# Nanobody substitutions against an Elizabethkingia single-stranded DNA-binding protein

Target, the Elizabethkingia protein or possibly one domain of it: MEKTNRIYLSGEIIADVDFSCESCAIAWVKLETIDSFVDEAGEEYSTVQDHNLVAVGNIAEIFKNFLLKGMKIQVWGKLAYHSYKEGDKDLRHVSIHVEKVKY

Starting nanobody (VHH): QVQLVESGGGLVQAGGSLRLSCAVSGRISSISTMGWFRQAPGKEREFVATISLSIGYTLYADSVKGRFTISRDTAKNMVFLQMNSLKIEDTALYYCAVNLEGLLWAEPPEEDFDYWGQGTQVTVSS

Here is the predicted structure of the unmutated complex.
Amino acid sequence: MEKTNRIYLSGEIIADVDFSCESCAIAWVKLETIDSFVDEAGEEYSTVQDHNLVAVGNIAEIFKNFLLKGMKIQVWGKLAYHSYKEGDKDLRHVSIHVEKVKY
Amino acid sequence: QVQLVESGGGLVQAGGSLRLSCAVSGRISSISTMGWFRQAPGKEREFVATISLSIGYTLYADSVKGRFTISRDTAKNMVFLQMNSLKIEDTALYYCAVNLEGLLWAEPPEEDFDYWGQGTQVTVSS
Repeated sequence: MEKTNRIYLSGEIIADVDFSCESCAIAWVKLETIDSFVDEAGEEYSTVQDHNLVAVGNIAEIFKNFLLKGMKIQVWGKLAYHSYKEGDKDLRHVSIHVEKVKY
Repeated sequence: QVQLVESGGGLVQAGGSLRLSCAVSGRISSISTMGWFRQAPGKEREFVATISLSIGYTLYADSVKGRFTISRDTAKNMVFLQMNSLKIEDTALYYCAVNLEGLLWAEPPEEDFDYWGQGTQVTVSS
């Protein structure tokens, strides 16, 4: 069995794309997804989730110049975890590093 | 069925220029991404340049940035590669390729391209 780290999301950009550094070409993106579920009684439920996307290099430039809040996009990438300490707590931050996009 | 035909290859002295053309027969969507790859003898095929037909976004391999320019003529279904300041290392068989889904990549993998031309030879002499 091959070990894999692959993410596919289809959703909407829900905040202005955040560019932290022009010379490093990094973009932070919030993507909203909605999952729908119907229970045994036929009642419909929805789960809304916000995902943190990180793009670097030319993908960051694509988000900067062509992909705006309100647009629906598809992204492929990898989960990435960053651990850090806040006081005496060990915390984890998760993001999706974008490798390709379709708008 | 899509067919791609490259032209414009040939022999050129180092420091010279060539312009490659890729004609597309058949229908492709304006969302398609087209590109150029190259393969030197004994080497694996490598990415050279891509262009999104709908928005005109261009991407280049580091080895050709500043020397090569990809462009499009959407009315004629053609893509071009202007190659300036050619080096001996640019000697290769150059392929035109298309991705029909309109994908944009950090680095374009050849397996994401749906159709390929037969290639046109570029030979750079000293």

The site spans a target helix bearing Asn58, Ile59, Ile62 and Phe66, strands bearing Trp76 and Glu99 to Lys102, and the terminal Tyr103. The binder's CDR2 meets the helix and Tyr103, while CDR3 lies against both helix and strands. Numbering is sequential along each chain.

All structures and effects on binding described here come from computation, not experiment. Each mutant is built on and compared with the working design, the best so far.

## 1. T33V/I55L/A106L

T33V/I55L/A106L greatly weakens predicted affinity. Binder Thr33 has no steady contact, Ile55 packs against target Phe66 and Tyr103, and Ala106 sits against target Ile59 while its backbone bonds to Asn58 and Glu99. The mutant has no reliable pose, and no single substitution can be blamed.

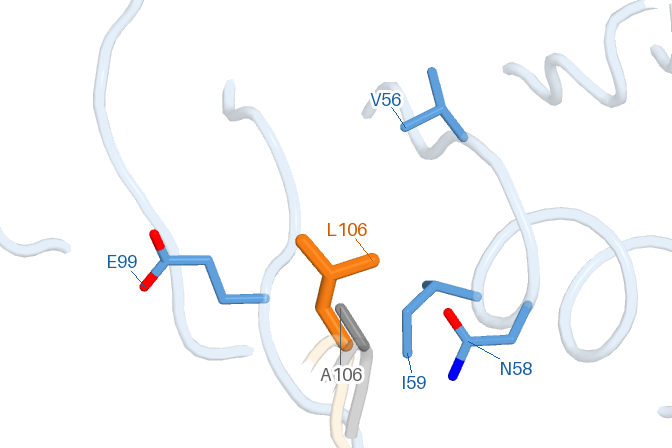
A106L near target Val56, Asn58, Ile59 and Glu99, with the old side chain gray, the new one orange and target residues blue. Only one of the repeated predictions is pictured each time, with dashes for its possible hydrogen bonds; a bond that most other predictions lack is treated as absent in the text.

## 2. G102Y

With G102Y, computed affinity falls sharply. Binder Gly102, in CDR3, only grazes target Val101, yet tyrosine leaves the complex unresolved. The loop may need glycine's backbone freedom.

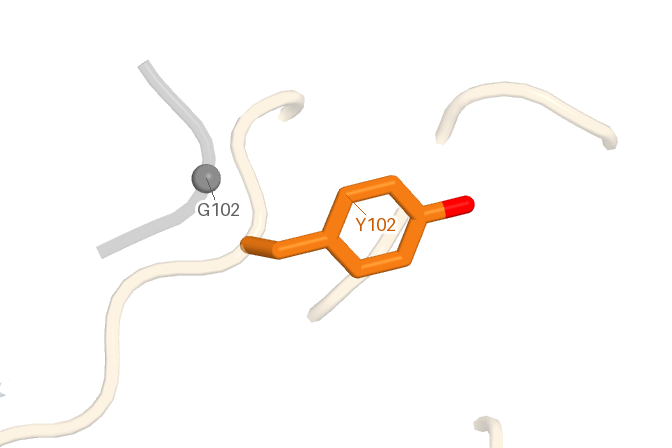
G102Y, with no target residue close enough to be drawn.

## 3. W105F

W105F is predicted to bind much worse. Binder Trp105 rests on target Lys100 and hydrogen-bonds to Asn58 through its backbone. Phenylalanine gives no dependable pose, suggesting that a smaller aromatic ring cannot replace the indole.

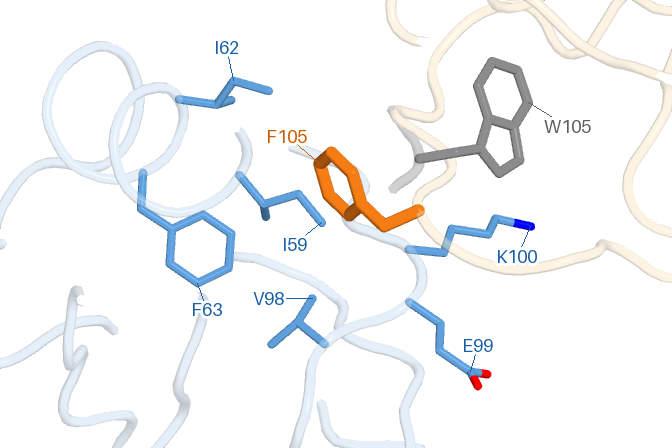
W105F among target Ile59, Ile62, Glu99 and Lys100.

## 4. S54L/L59Y/A106Q

S54L/L59Y/A106Q makes the modelled interaction far weaker. It removes the binder Ser54 hydroxyl that bonds to target Tyr103 and enlarges binder Leu59 and Ala106, both beside target Asn58. Crowding is possible, but the placement is too uncertain to tell.

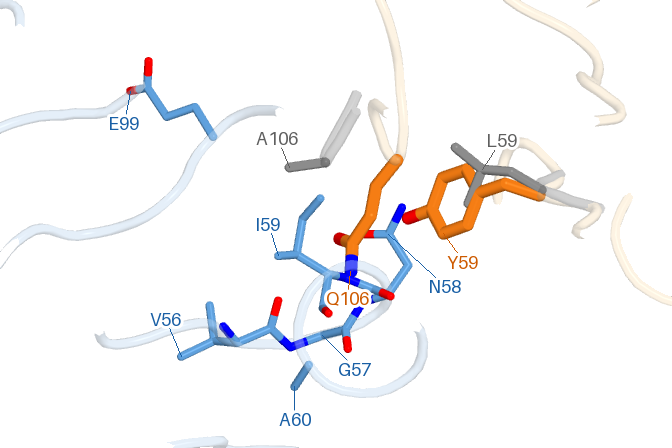
A106Q and L59Y, laid onto the earlier pose, near target Asn58, Ile59 and Glu99.

## 5. Y57L/L59F/L104I

The Y57L/L59F/L104I binder is expected to bind far less avidly. Binder Tyr57 covers target Ile62 and Phe66 and bonds to the Asn58 backbone, while binder Leu59 touches Asn58. Binder Leu104 packs against target Ile62 and Tyr103 and pairs backbones with Val101. The replacements are all hydrophobic, yet no credible pose emerges, so shape may matter.

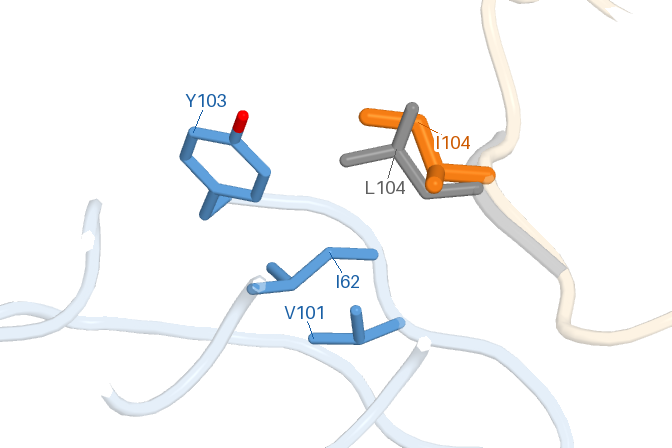
L104I beside target Ile62, Val101 and Tyr103.

## 6. L103W

L103W improves predicted affinity. Leucine at this CDR3 position reaches target Trp76 and Lys102. Tryptophan keeps both and adds Gln74, Val75, Lys100 and Val101. The broad indole probably covers the strand surface more fully, outweighing the lost hydrogen bond between binder Ser54 and target Tyr103. This mutant becomes the working design.

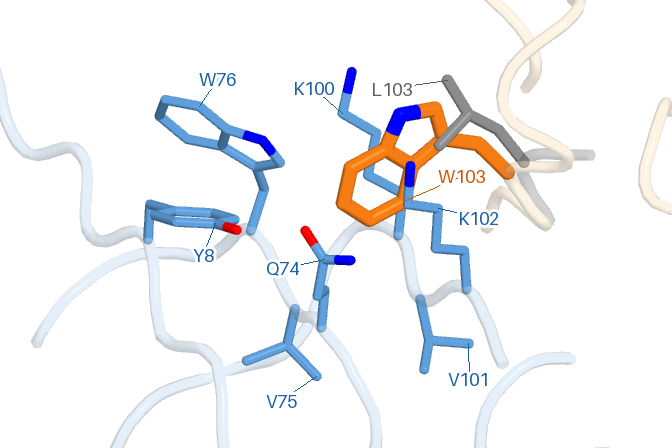
L103W against target Gln74, Val75, Trp76 and Lys100 to Lys102.

## 7. E101F/W103R/A106H

For E101F/W103R/A106H, computed affinity drops steeply. Binder Glu101 only brushes target Lys102, and Ala106 pairs backbones with target Glu99. Arginine at binder position 103 would replace the indole with a positive charge near the target's lysines. That may be unfavorable, but no trustworthy pose confirms it.

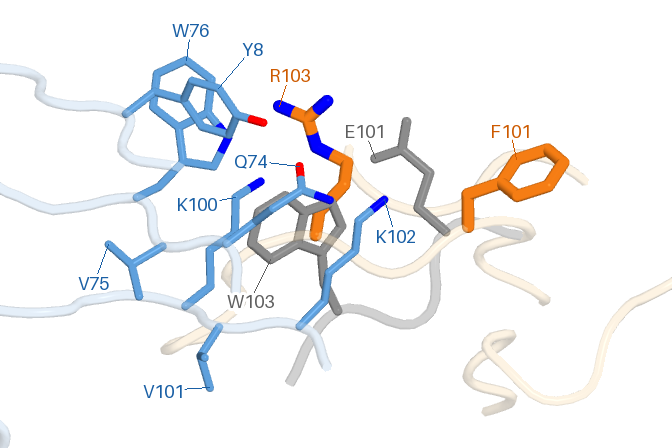
W103R and E101F, laid onto the earlier pose, near target Trp76, Lys100 and Lys102.

## 8. I31T

I31T is predicted to bind about as well as the working design. Neither isoleucine nor threonine at this CDR1 position holds a steady target contact, consistent with the neutral result. The substitution is not kept.

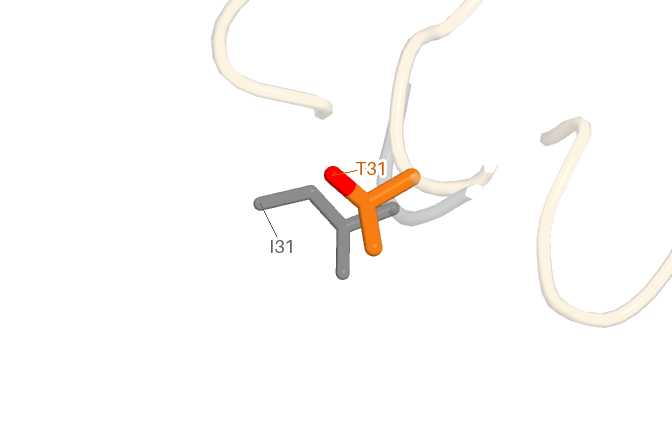
I31T, with no target residue within drawing range.

## 9. L59E/W103F/D112W

L59E/W103F/D112W leaves the modelled interaction much weaker. It charges the binder position touching target Asn58, shrinks the ring on the strands, and removes the salt bridge from binder Asp112 to target Lys100. The complex is unresolved, and these effects cannot be separated.

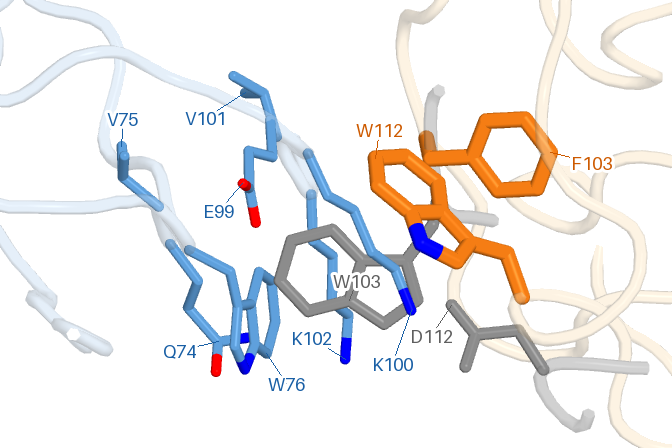
W103F and D112W near target Trp76, Glu99, Lys100 and Lys102.

## 10. W105D

With W105D, the binder should bind much less avidly, by prediction. Aspartate could in principle pair with target Lys100, against which binder Trp105 packs, but no convincing pose forms. Together with W105F, this suggests a need for tryptophan's large surface.

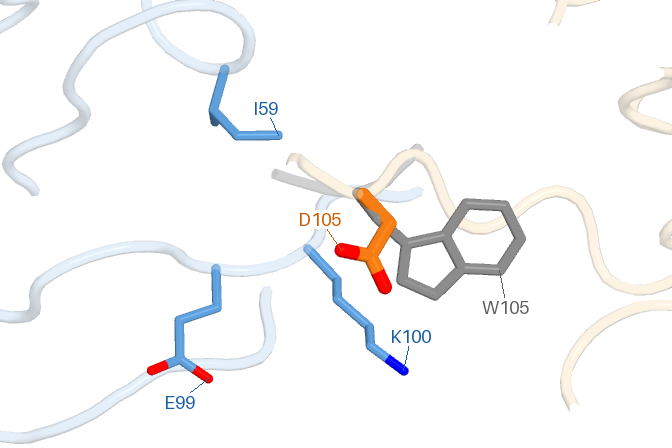
W105D near target Ile59, Glu99 and Lys100.

## 11. G102W/L104W/A106N

G102W/L104W/A106N severely weakens predicted affinity. All three enlarge CDR3 residues along the target strand, where binder Leu104 and Ala106 pair backbones with target Val101 and Glu99. The mutant cannot be placed reliably. As with G102Y, losing the glycine might be enough.

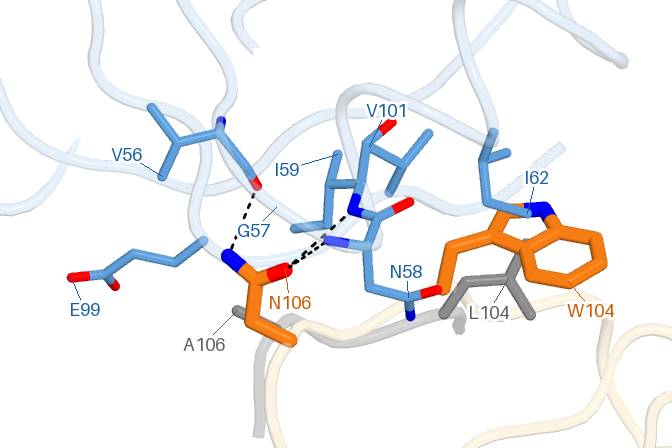
L104W and A106N near target Asn58, Ile62, Glu99 and Val101.

## 12. I55D

With I55D, computed affinity decreases. Binder Ile55 packs against target Phe66 and Tyr103, whereas aspartate offers only a hydrogen bond to Tyr103. Elsewhere, the binder's Glu101 backbone bonds to target Lys102, and its Trp103 reaches target Tyr8. These gains apparently do not repay the lost hydrophobic packing.

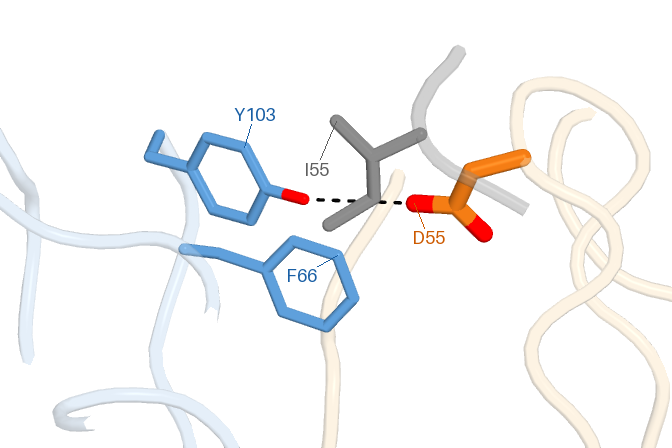
I55D beside target Phe66 and Tyr103.

## 13. Y57W/L104R/D112G

Y57W/L104R/D112G is predicted to bind far worse. It enlarges the binder ring over target Ile62 and Phe66, introduces a charge beside Ile62, and deletes the salt bridge to target Lys100. Any of these could explain the lack of a settled pose.

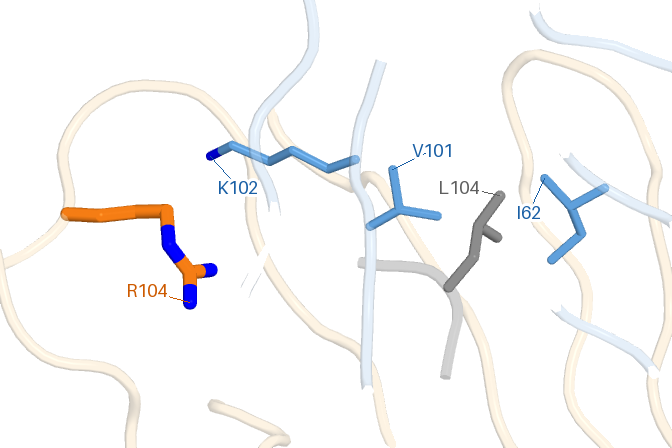
L104R, laid onto the earlier pose, near target Ile62, Val101 and Lys102.

## 14. E101D/W103I/A106Y

E101D/W103I/A106Y makes the modelled interaction far weaker. Binder Asp101 still just grazes target Lys102, and Tyr106 keeps the backbone bond to target Glu99. Binder Ile103 retains target Trp76, Lys100 and Lys102 but loses Gln74, Val75 and Val101. Reduced coverage is a plausible cause, although it is not isolated.

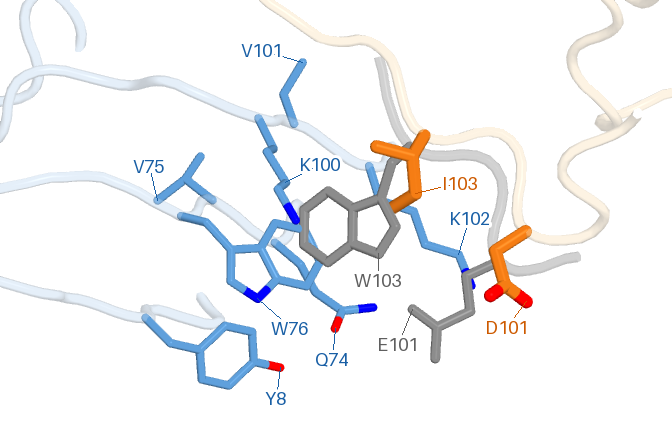
W103I and E101D near target Gln74, Val75, Trp76 and Lys100 to Lys102.

## 15. I55F

The I55F binder is expected to bind far less avidly. Phenylalanine might seem suited to target Phe66 and Tyr103, which binder Ile55 contacts, but it yields no reliable pose. Taken with I55D, this suggests that the position needs both nonpolar character and a particular shape.

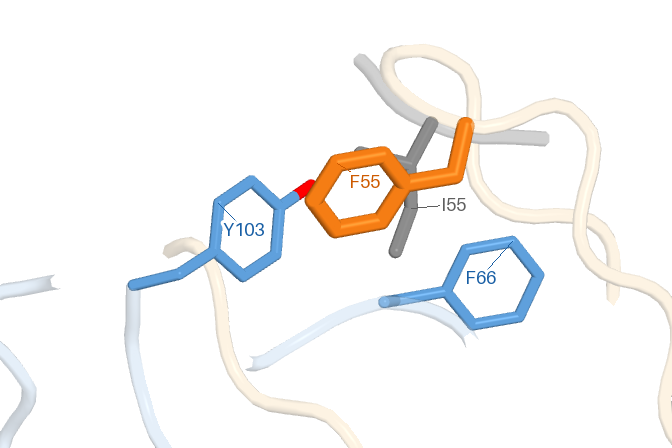
I55F beside target Phe66 and Tyr103.

## 16. I31T/S54G/A106D

I31T/S54G/A106D improves predicted affinity. Binder Ala106 pairs backbones with target Glu99. Asp106 instead packs against target Ile59 and hydrogen-bonds to both the backbone and side chain of Asn58, at the start of the helix, where a carboxylate is often favorable. Binder positions 31 and 54 previously lack steady contacts, but Thr31 now packs against target Tyr103 and Gly54 grazes it.

Elsewhere, the binder's Ile55 backbone bonds to target Tyr103 and its Glu101 forms a salt bridge with target Lys102, while its Trp105 loses the backbone bond to target Asn58. I31T alone is neutral and the other substitutions are not tested singly, so the credit belongs to the set, which is kept.

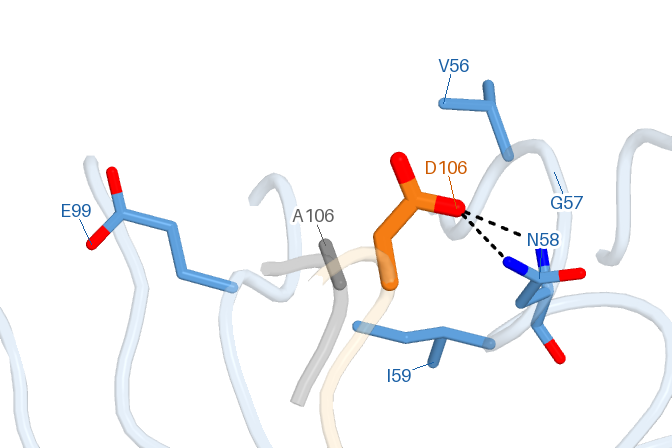
A106D near target Val56, Gly57, Asn58, Ile59 and Glu99.

## The resulting design

The best design carries I31T/S54G/L103W/A106D. It is predicted to bind far better than the starting nanobody, with moderate confidence in the modelled interface.

Final sequence: QVQLVESGGGLVQAGGSLRLSCAVSGRISSTSTMGWFRQAPGKEREFVATISLGIGYTLYADSVKGRFTISRDTAKNMVFLQMNSLKIEDTALYYCAVNLEGWLWDEPPEEDFDYWGQGTQVTVSS

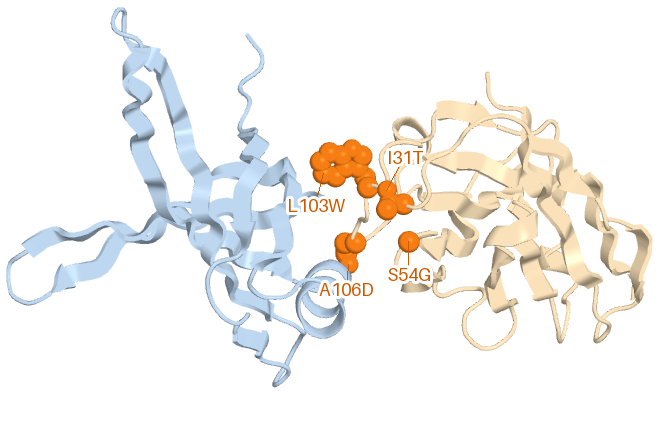
The final complex, with the target pale blue, the binder pale orange and the side chains that differ from the start as orange spheres.

## What the predictions favor

On the target's strands, the predictions favor tryptophan at binder position 103, spanning Gln74 to Trp76 and Lys100 to Lys102. They also favor keeping the binder's flexible Gly102 and its Trp105, which lies against target Lys100. Binder Leu104 supplies backbone pairing with target Val101, and the acidic Glu101 and Asp112 complement target Lys102 and Lys100, though these three positions are varied only in combinations.

Along the helix, binder Ile55 and Tyr57 cover the hydrophobic patch around target Ile62 and Phe66, and binder Leu59 rests on target Asn58. Binder Asp106 hydrogen-bonds to Asn58, while Thr31, Ser52 and Ile55 engage target Tyr103.

The clearest changes to avoid are tyrosine at binder position 102, phenylalanine or aspartate at 105, and either of those two at 55. Every combination that replaces binder Trp103 or Leu104, or puts anything but aspartate in place of Ala106, also fares much worse in the predictions, although individual blame remains uncertain.